Q: What is the target, and where does the binder sit?

A: It is a bacterial protein containing a 2Fe-2S iron-sulfur cluster binding domain. The binder, a nanobody, is modelled against a site made mostly of loops. All structures and outcomes here are computed, and none has been measured.

Q: The target sequence is: MLPPGSLHLERFRAPDRPGLPPSDGGFEVELRRTGTTLRVPPDRTLLDVVREAVPGVPSSCEQGVCGTCETKVLAGTPDHHDVLLTDEEREEGTTMMICVGRSRSARPTLDL

The starting nanobody is: QVQLVESGGGLVQAGGSLRLSCAASGFTSSTYFINWFRRAPGKEREFVAAITPRDDDTFYTDSVQGRFTISRDHAKNTVSLQMNSLRPEDTAVYYCAALRRPHYTRETYWGQGTRVTVSA

Modelled complex:
Amino acid sequence: MLPPGSLHLERFRAPDRPGLPPSDGGFEVELRRTGTTLRVPPDRTLLDVVREAVPGVPSSCEQGVCGTCETKVLAGTPDHHDVLLTDEEREEGTTMMICVGRSRSARPTLDL
Amino acid sequence: QVQLVESGGGLVQAGGSLRLSCAASGFTSSTYFINWFRRAPGKEREFVAAITPRDDDTFYTDSVQGRFTISRDHAKNTVSLQMNSLRPEDTAVYYCAALRRPHYTRETYWGQGTRVTVSA
């Protein structure tokens, strides 16, 4: 196991996706413009769930590196797993890559 | 003026190799994510490979993993895509794109593309 300082090798480096935090037992997502709330279980990506309600949501790499799935966050605290956002953007929490990102809050709101 | 210019495309037989280059001017490419995308005839543009700013970590779509290698030459301000073991389904126009996010500002710049044709 690397020391804690070694775990900060690259602040923008995405963590291992299968190792989501224990608090991620799933969450709900509100889609503001669509007017619905969806359950995102721990074994499904936010992107796949959102696509059931909004089939045209763009994606390409699904690895958090190309920016195609970037989505504005209106409320809540994202759990970021992308490699594209800066530390400052991640801390502010007003945007996220929904192909790999999840939530630390129970019901984030997306501008979808 | 920010500009990306792709080169190195051409006609090659299946199993062959090509090396694409993306020359950046008007900006320092090491502060950008550089992506390669491709568009096959009649299809939407799809992600191929990416290289991260500063650390040069690399990412690939599954269909090219192990065959394509993206790399950056910081001194020449260029990014290359080495394409080995080419297949007819790799036939496409290949585009480089630069993505930058300084201070919460999203910037995306596209090149004009370079055509790659892989004959059976």

How do they meet?

A: Numbered sequentially along each chain, binder Phe33, Asn35, Phe47, Phe59 and Leu99 cover a patch including target Val65, Cys66, Val83 and Leu84. Binder Arg101, in CDR3, forms salt bridges with target Glu70 and Glu89. From here on, residues are the binder's unless marked as the target's. Each trial is compared with the working design, the best so far.

Q: Does glutamine in place of Arg101 compromise recognition of the target?

A: No, predicted recognition is about the same, so the working design stays. Neutral glutamine loses both salt bridges and finds no steady partner. The contacts don't explain why that costs so little.

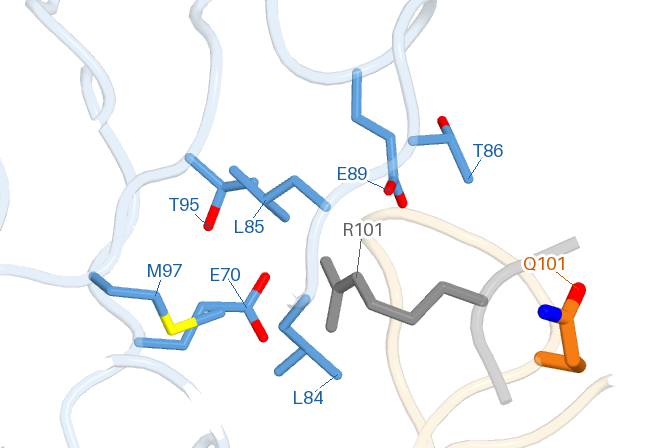
Glutamine (orange) in place of Arg101 (gray), with target residues in blue, including Glu70 and Glu89. Only one of the repeated predictions is pictured each time, with dashes for its possible hydrogen bonds; the text goes by what most predictions agree on, which may be fewer bonds.

Q: With glycine in place of Tyr104 and lysine in place of Thr105, is binding more or less avid?

A: More avid, the prediction suggests, and both carry forward. Tyrosine rests against target Glu89, which glycine only grazes, while position 105 makes no lasting contact either way. Lysine may suit the acidic surroundings, but neither substitution is isolated.

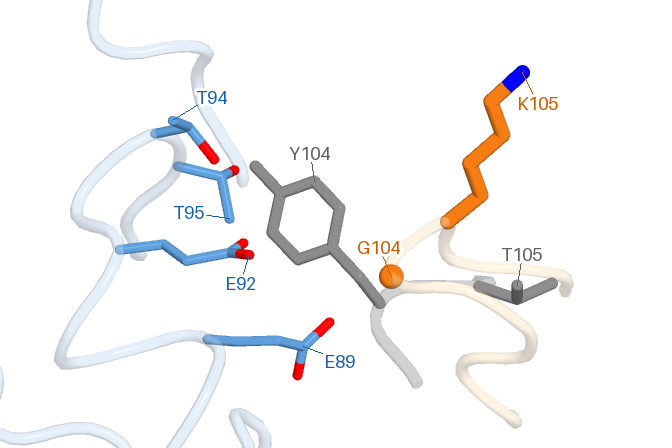
Glycine in place of Tyr104 and lysine in place of Thr105, with target Glu89 and Glu92.

Q: Do valine in place of Ile34 and leucine in place of Arg106 weaken or strengthen the association?

A: They strengthen it in the model, and both are kept. Leucine stays against target Gly67 but gives up arginine's hydrogen bond to that backbone and its salt bridge to target Glu70. Position 34 has no steady target partner, so the contacts leave the gain unexplained.

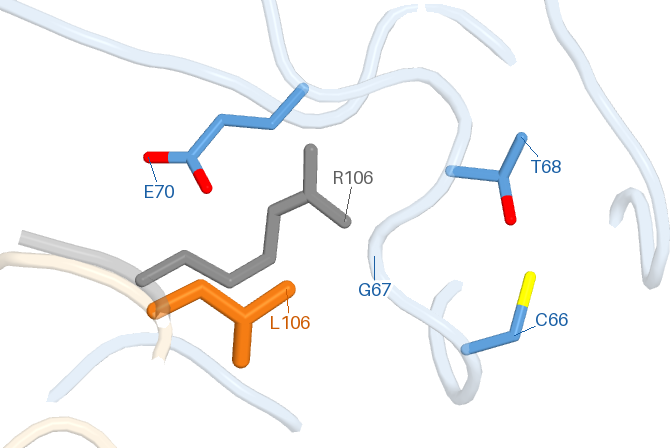
Leucine in place of Arg106, with target Gly67 and Glu70.

Q: Is tryptophan in place of Arg101, with phenylalanine in place of Leu106, an upgrade or a downgrade?

A: A large predicted downgrade. No reliable arrangement of the complex emerges. Two bulky rings may fit poorly where arginine meets the target's glutamates and leucine meets its Gly67.

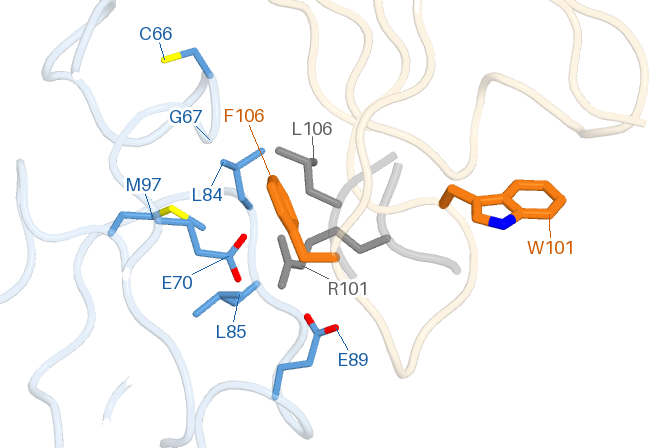
Tryptophan in place of Arg101 and phenylalanine in place of Leu106, with target Gly67, Glu70 and Glu89.

Q: Take serine in place of Asn35, methionine in place of Leu99, histidine in place of Arg101 and lysine in place of Gly104. Is recognition compromised?

A: Yes, severely, by prediction. Two side chains touching target Cys66 change along with the salt-bridging arginine, and the binder cannot be placed reliably enough to trace the cause.

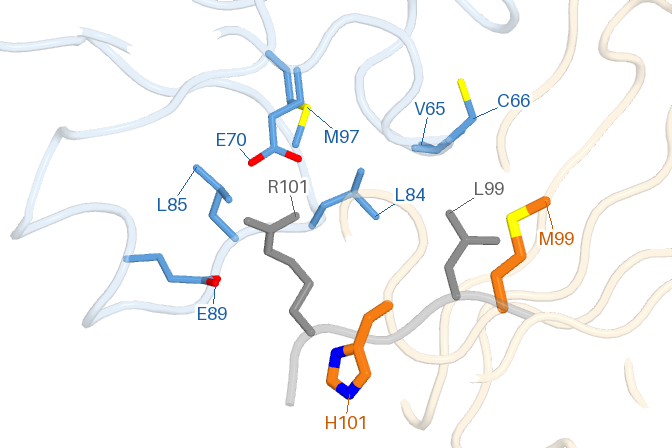
Histidine in place of Arg101 and methionine in place of Leu99, with target Cys66 and Glu70.

Q: With tyrosine in place of Phe59, is binding more or less avid?

A: Apparently neither; computed binding looks unchanged, and phenylalanine stays. This CDR2 ring still covers target Val65 while trading target Val83 for Gln63, suggesting room for a hydroxyl.

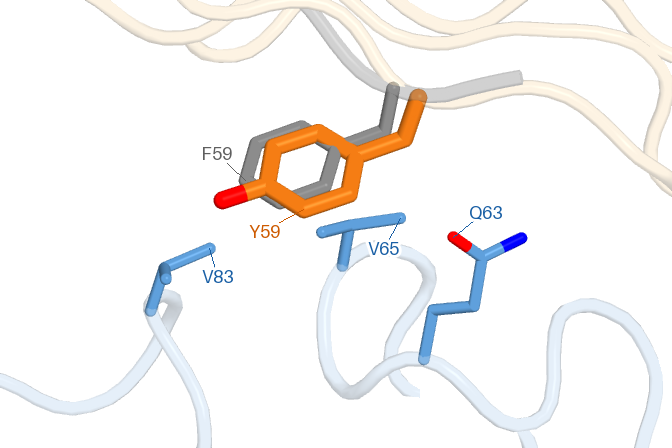
Tyrosine in place of Phe59, with target Gln63, Val65 and Val83.

Q: Do isoleucine in place of Phe33, valine in place of Arg101, isoleucine in place of Gly104 and lysine in place of Leu106 weaken or strengthen the association?

A: They greatly weaken the modelled association. The binder shifts, position 33 exchanges target Val83 for Val65, and positions 101 and 106 lose their partners. Any of these could contribute.

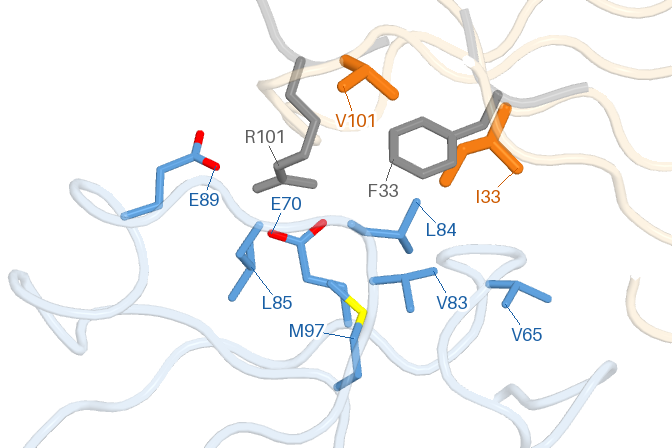
Valine in place of Arg101 and isoleucine in place of Phe33, with target Val65, Val83 and Glu89.

Q: Is aspartate in place of both Gly104 and Leu106 an upgrade or a downgrade?

A: Neither; it is a predicted sideways move and is not kept. Neither aspartate holds the target, and leucine's contact with target Gly67 goes. New packing elsewhere, including Phe33 against target Val65, may compensate.

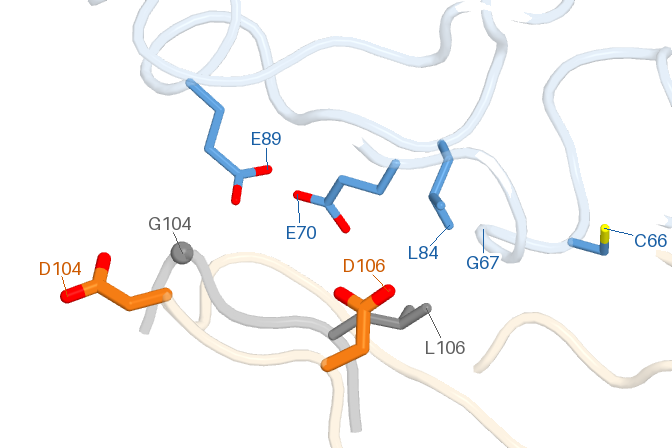
Aspartate in place of Gly104 and Leu106, with target Gly67, Glu70 and Glu89.

Q: Do leucine in place of Asn35, tryptophan in place of Phe59, asparagine in place of Arg101 and lysine in place of Gly104 compromise recognition?

A: Yes, predicted recognition falls sharply. Side chains facing the target's valines, Cys66 and glutamates change together, leaving no trustworthy complex from which to assign blame.

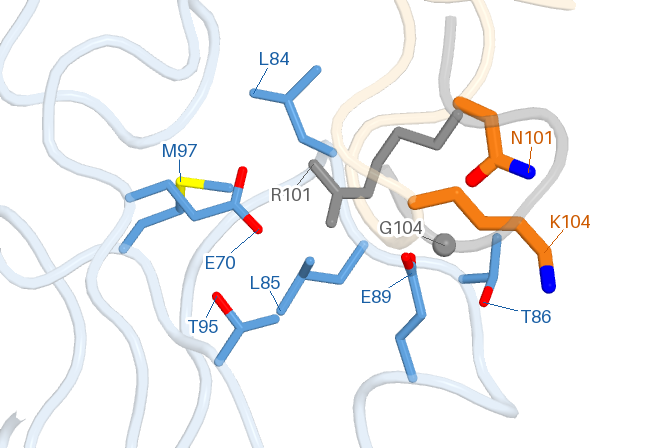
Asparagine in place of Arg101 and lysine in place of Gly104, with target Glu70 and Glu89.

Q: With isoleucine in place of Thr52, tyrosine in place of Phe59, asparagine in place of Leu99 and phenylalanine in place of Leu106, is binding more or less avid?

A: Far less avid, the model suggests. Ile52 settles against target Val83 and Phe106 reaches target Glu70, Leu84 and Met97. However, the binder shifts, Asn35 leaves target Cys66 and Asn99 only brushes it. Added contacts may not repay disturbing that patch.

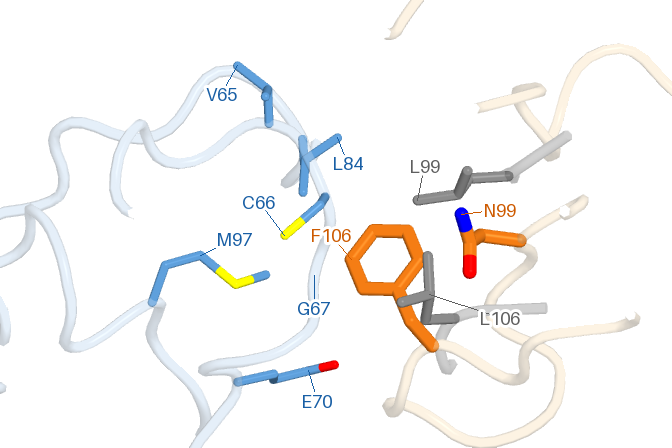
Phenylalanine in place of Leu106 and asparagine in place of Leu99, with target Cys66, Glu70 and Met97.

Q: Do isoleucine in place of Phe59 and threonine in place of Leu99 weaken or strengthen the association?

A: They are predicted to weaken it greatly. Both smaller residues still touch the target, but position 59 loses target Val83, Asn35 loses target Cys66, and Phe47 loses its backbone hydrogen bond to target Ser60. The pair may alter how the framework sits.

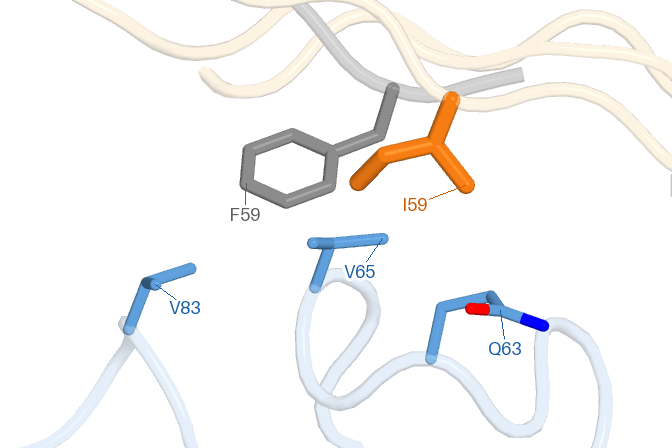
Isoleucine in place of Phe59, with target Gln63, Val65 and Val83.

Q: Is histidine in place of Leu99 an upgrade or a downgrade?

A: A steep computed downgrade, with no dependable placement of the binder. Leucine lies against target Cys66, and a rigid, polar ring may fit poorly there within this version of CDR3.

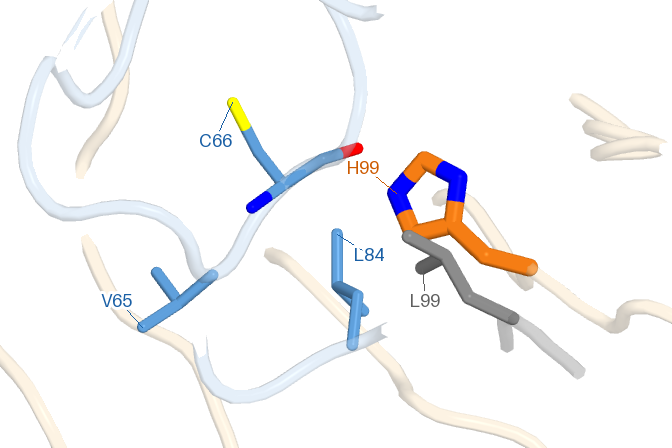
Histidine in place of Leu99, with target Val65, Cys66 and Leu84.

Q: Does tryptophan in place of both Asn35 and Phe59 compromise recognition?

A: Yes, heavily, in the prediction. The model finds no convincing fit, perhaps because the larger rings crowd target Val65, Cys66 and Val83, which the original pair already reaches.

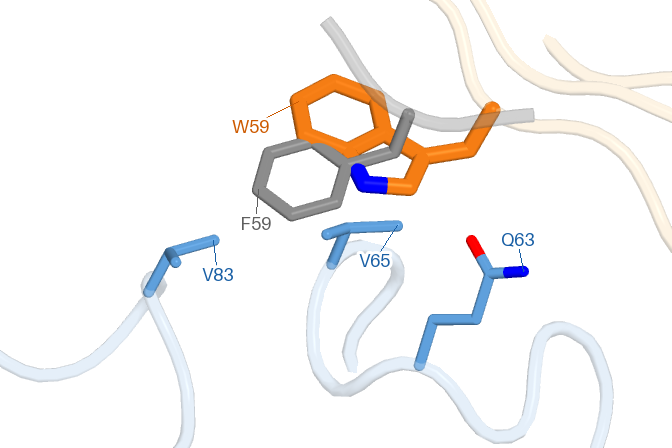
Tryptophan in place of Phe59, with target Gln63, Val65 and Val83.

Q: With arginine in place of Asp57, is binding more or less avid?

A: More avid, by prediction, and arginine joins the working design. Aspartate has no steady partner, and arginine merely skims target Val83. That explains little, though positive charge may better suit this acidic target.

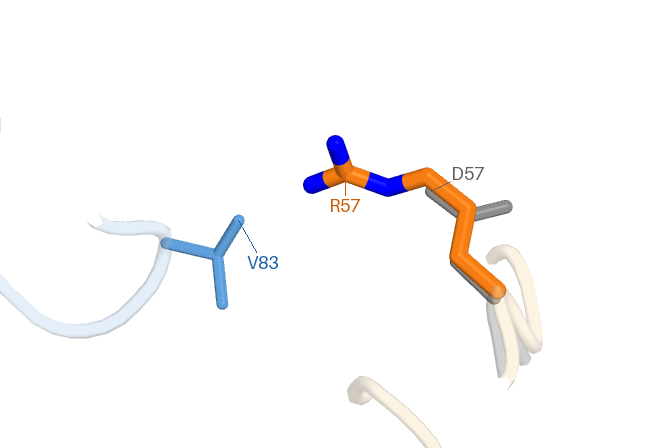
Arginine in place of Asp57, with target Val83.

Q: Does arginine in place of both Phe33 and Asn35 weaken or strengthen the association?

A: It weakens the computed association drastically, leaving the binder's position uncertain. Phe33 covers target Val83 and Leu84, while Asn35 touches target Cys66 and hydrogen-bonds to the backbone of target Val65. Burying two charges on this largely nonpolar patch is probably costly.

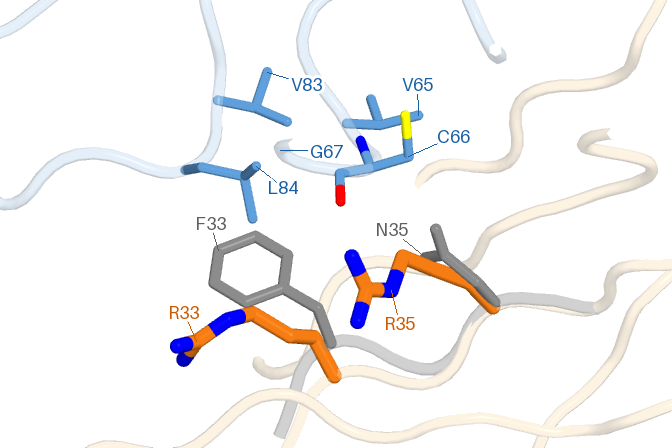
Arginine in place of Phe33 and Asn35, with target Val65, Cys66, Val83 and Leu84.

Q: Is serine in place of Thr31, with glycine in place of Asp56, an upgrade or a downgrade?

A: A predicted downgrade. Neither position steadily touches the target before or after, so the contacts offer no explanation.

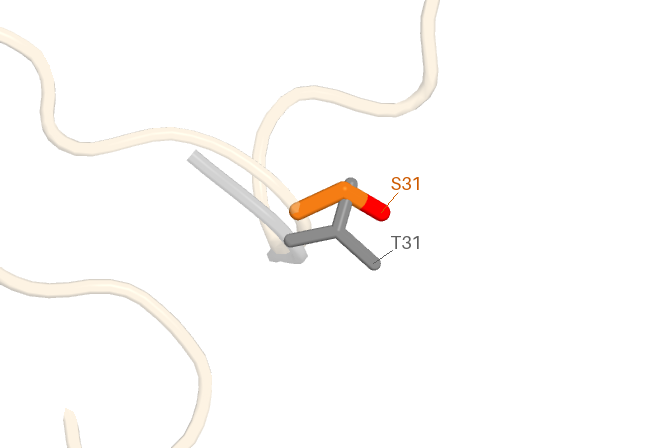
Serine in place of Thr31, with no target residue near enough to draw.

Q: Do histidine in place of Leu99, valine in place of Pro102, arginine in place of His103 and tyrosine in place of Thr108 compromise recognition?

A: No, predicted recognition improves, and all four are kept. His99 retains leucine's contact with target Cys66, loses target Leu84 and hydrogen-bonds to the backbone of target Val65. Tyr108, unlike threonine, bonds to the backbone of target Cys66. Positions 102 and 103 remain without steady partners. Since histidine alone fares so badly, its value probably depends on its companions or on Arg57.

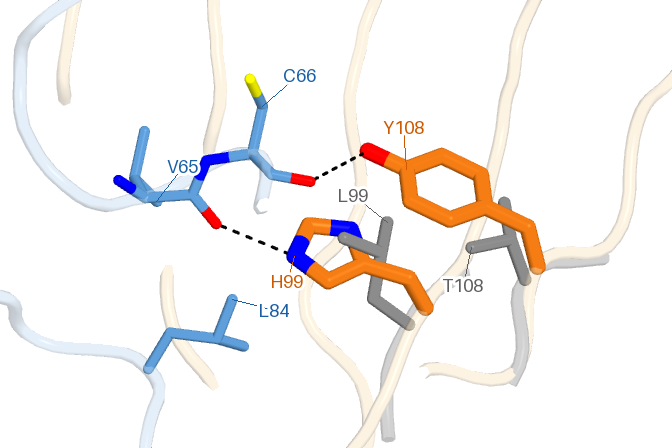
Histidine in place of Leu99 and tyrosine in place of Thr108, with target Val65 and Cys66.

Q: With tyrosine in place of Phe59 and isoleucine in place of Tyr108, is binding more or less avid?

A: Far less avid in the model. Isoleucine has no hydroxyl to bond with target Cys66, position 59 loses target Gln63, and Phe33 loses target Val65. Tyr59 alone is neutral in an earlier design, so losing Tyr108 is the likelier cause.

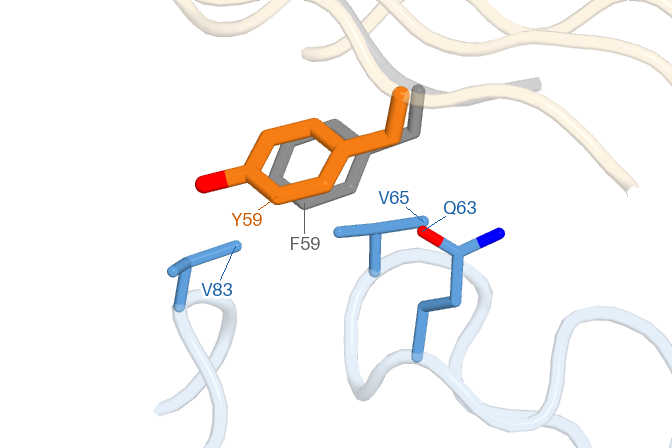
Tyrosine in place of Phe59, with target Gln63, Val65 and Val83.

Q: Which design is best overall?

A: The working design carrying Val34, Arg57, His99, Val102, Arg103, Gly104, Lys105, Leu106 and Tyr108. It is predicted to bind far better than the start, with a confidently modelled interface. Its sequence is: QVQLVESGGGLVQAGGSLRLSCAASGFTSSTYFVNWFRRAPGKEREFVAAITPRDDRTFYTDSVQGRFTISRDHAKNTVSLQMNSLRPEDTAVYYCAAHRRVRGKLEYYWGQGTRVTVSA

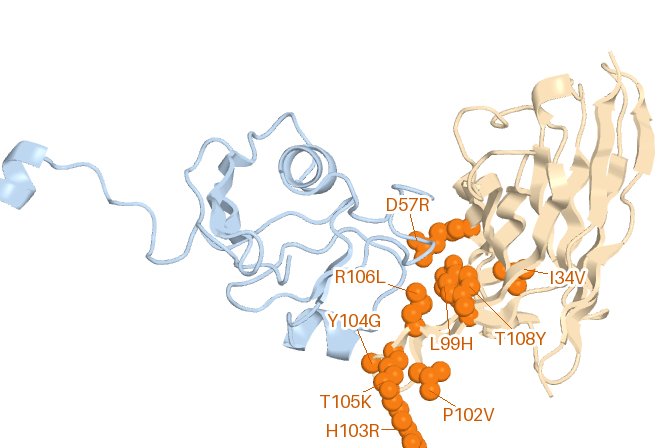
The final complex, with the target pale blue, the binder pale orange and substituted side chains as orange spheres.

Q: What does this target want from a binder?

A: The predictions favor aromatic side chains at 33, 47 and 59 over the patch formed by target Val65, Val83 and Leu84, alongside backbone hydrogen bonds from Phe47 and Tyr60 to target Ser60 and Gln63. In CDR3, they favor His99 and Tyr108 bonding to the backbone of target Val65 and Cys66, introduced together with Val102 and Arg103. Arginine is preferred to aspartate at 57. Arg101 pairs with the target's glutamates, though glutamine does about as well in the starting design, and positions 104 and 106 tolerate aspartate.

They disfavor paired arginines at 33 and 35, paired tryptophans at 35 and 59, and histidine at 99 without supporting substitutions. Combinations that remove Tyr108 or shift the binder on the nonpolar patch also fare poorly.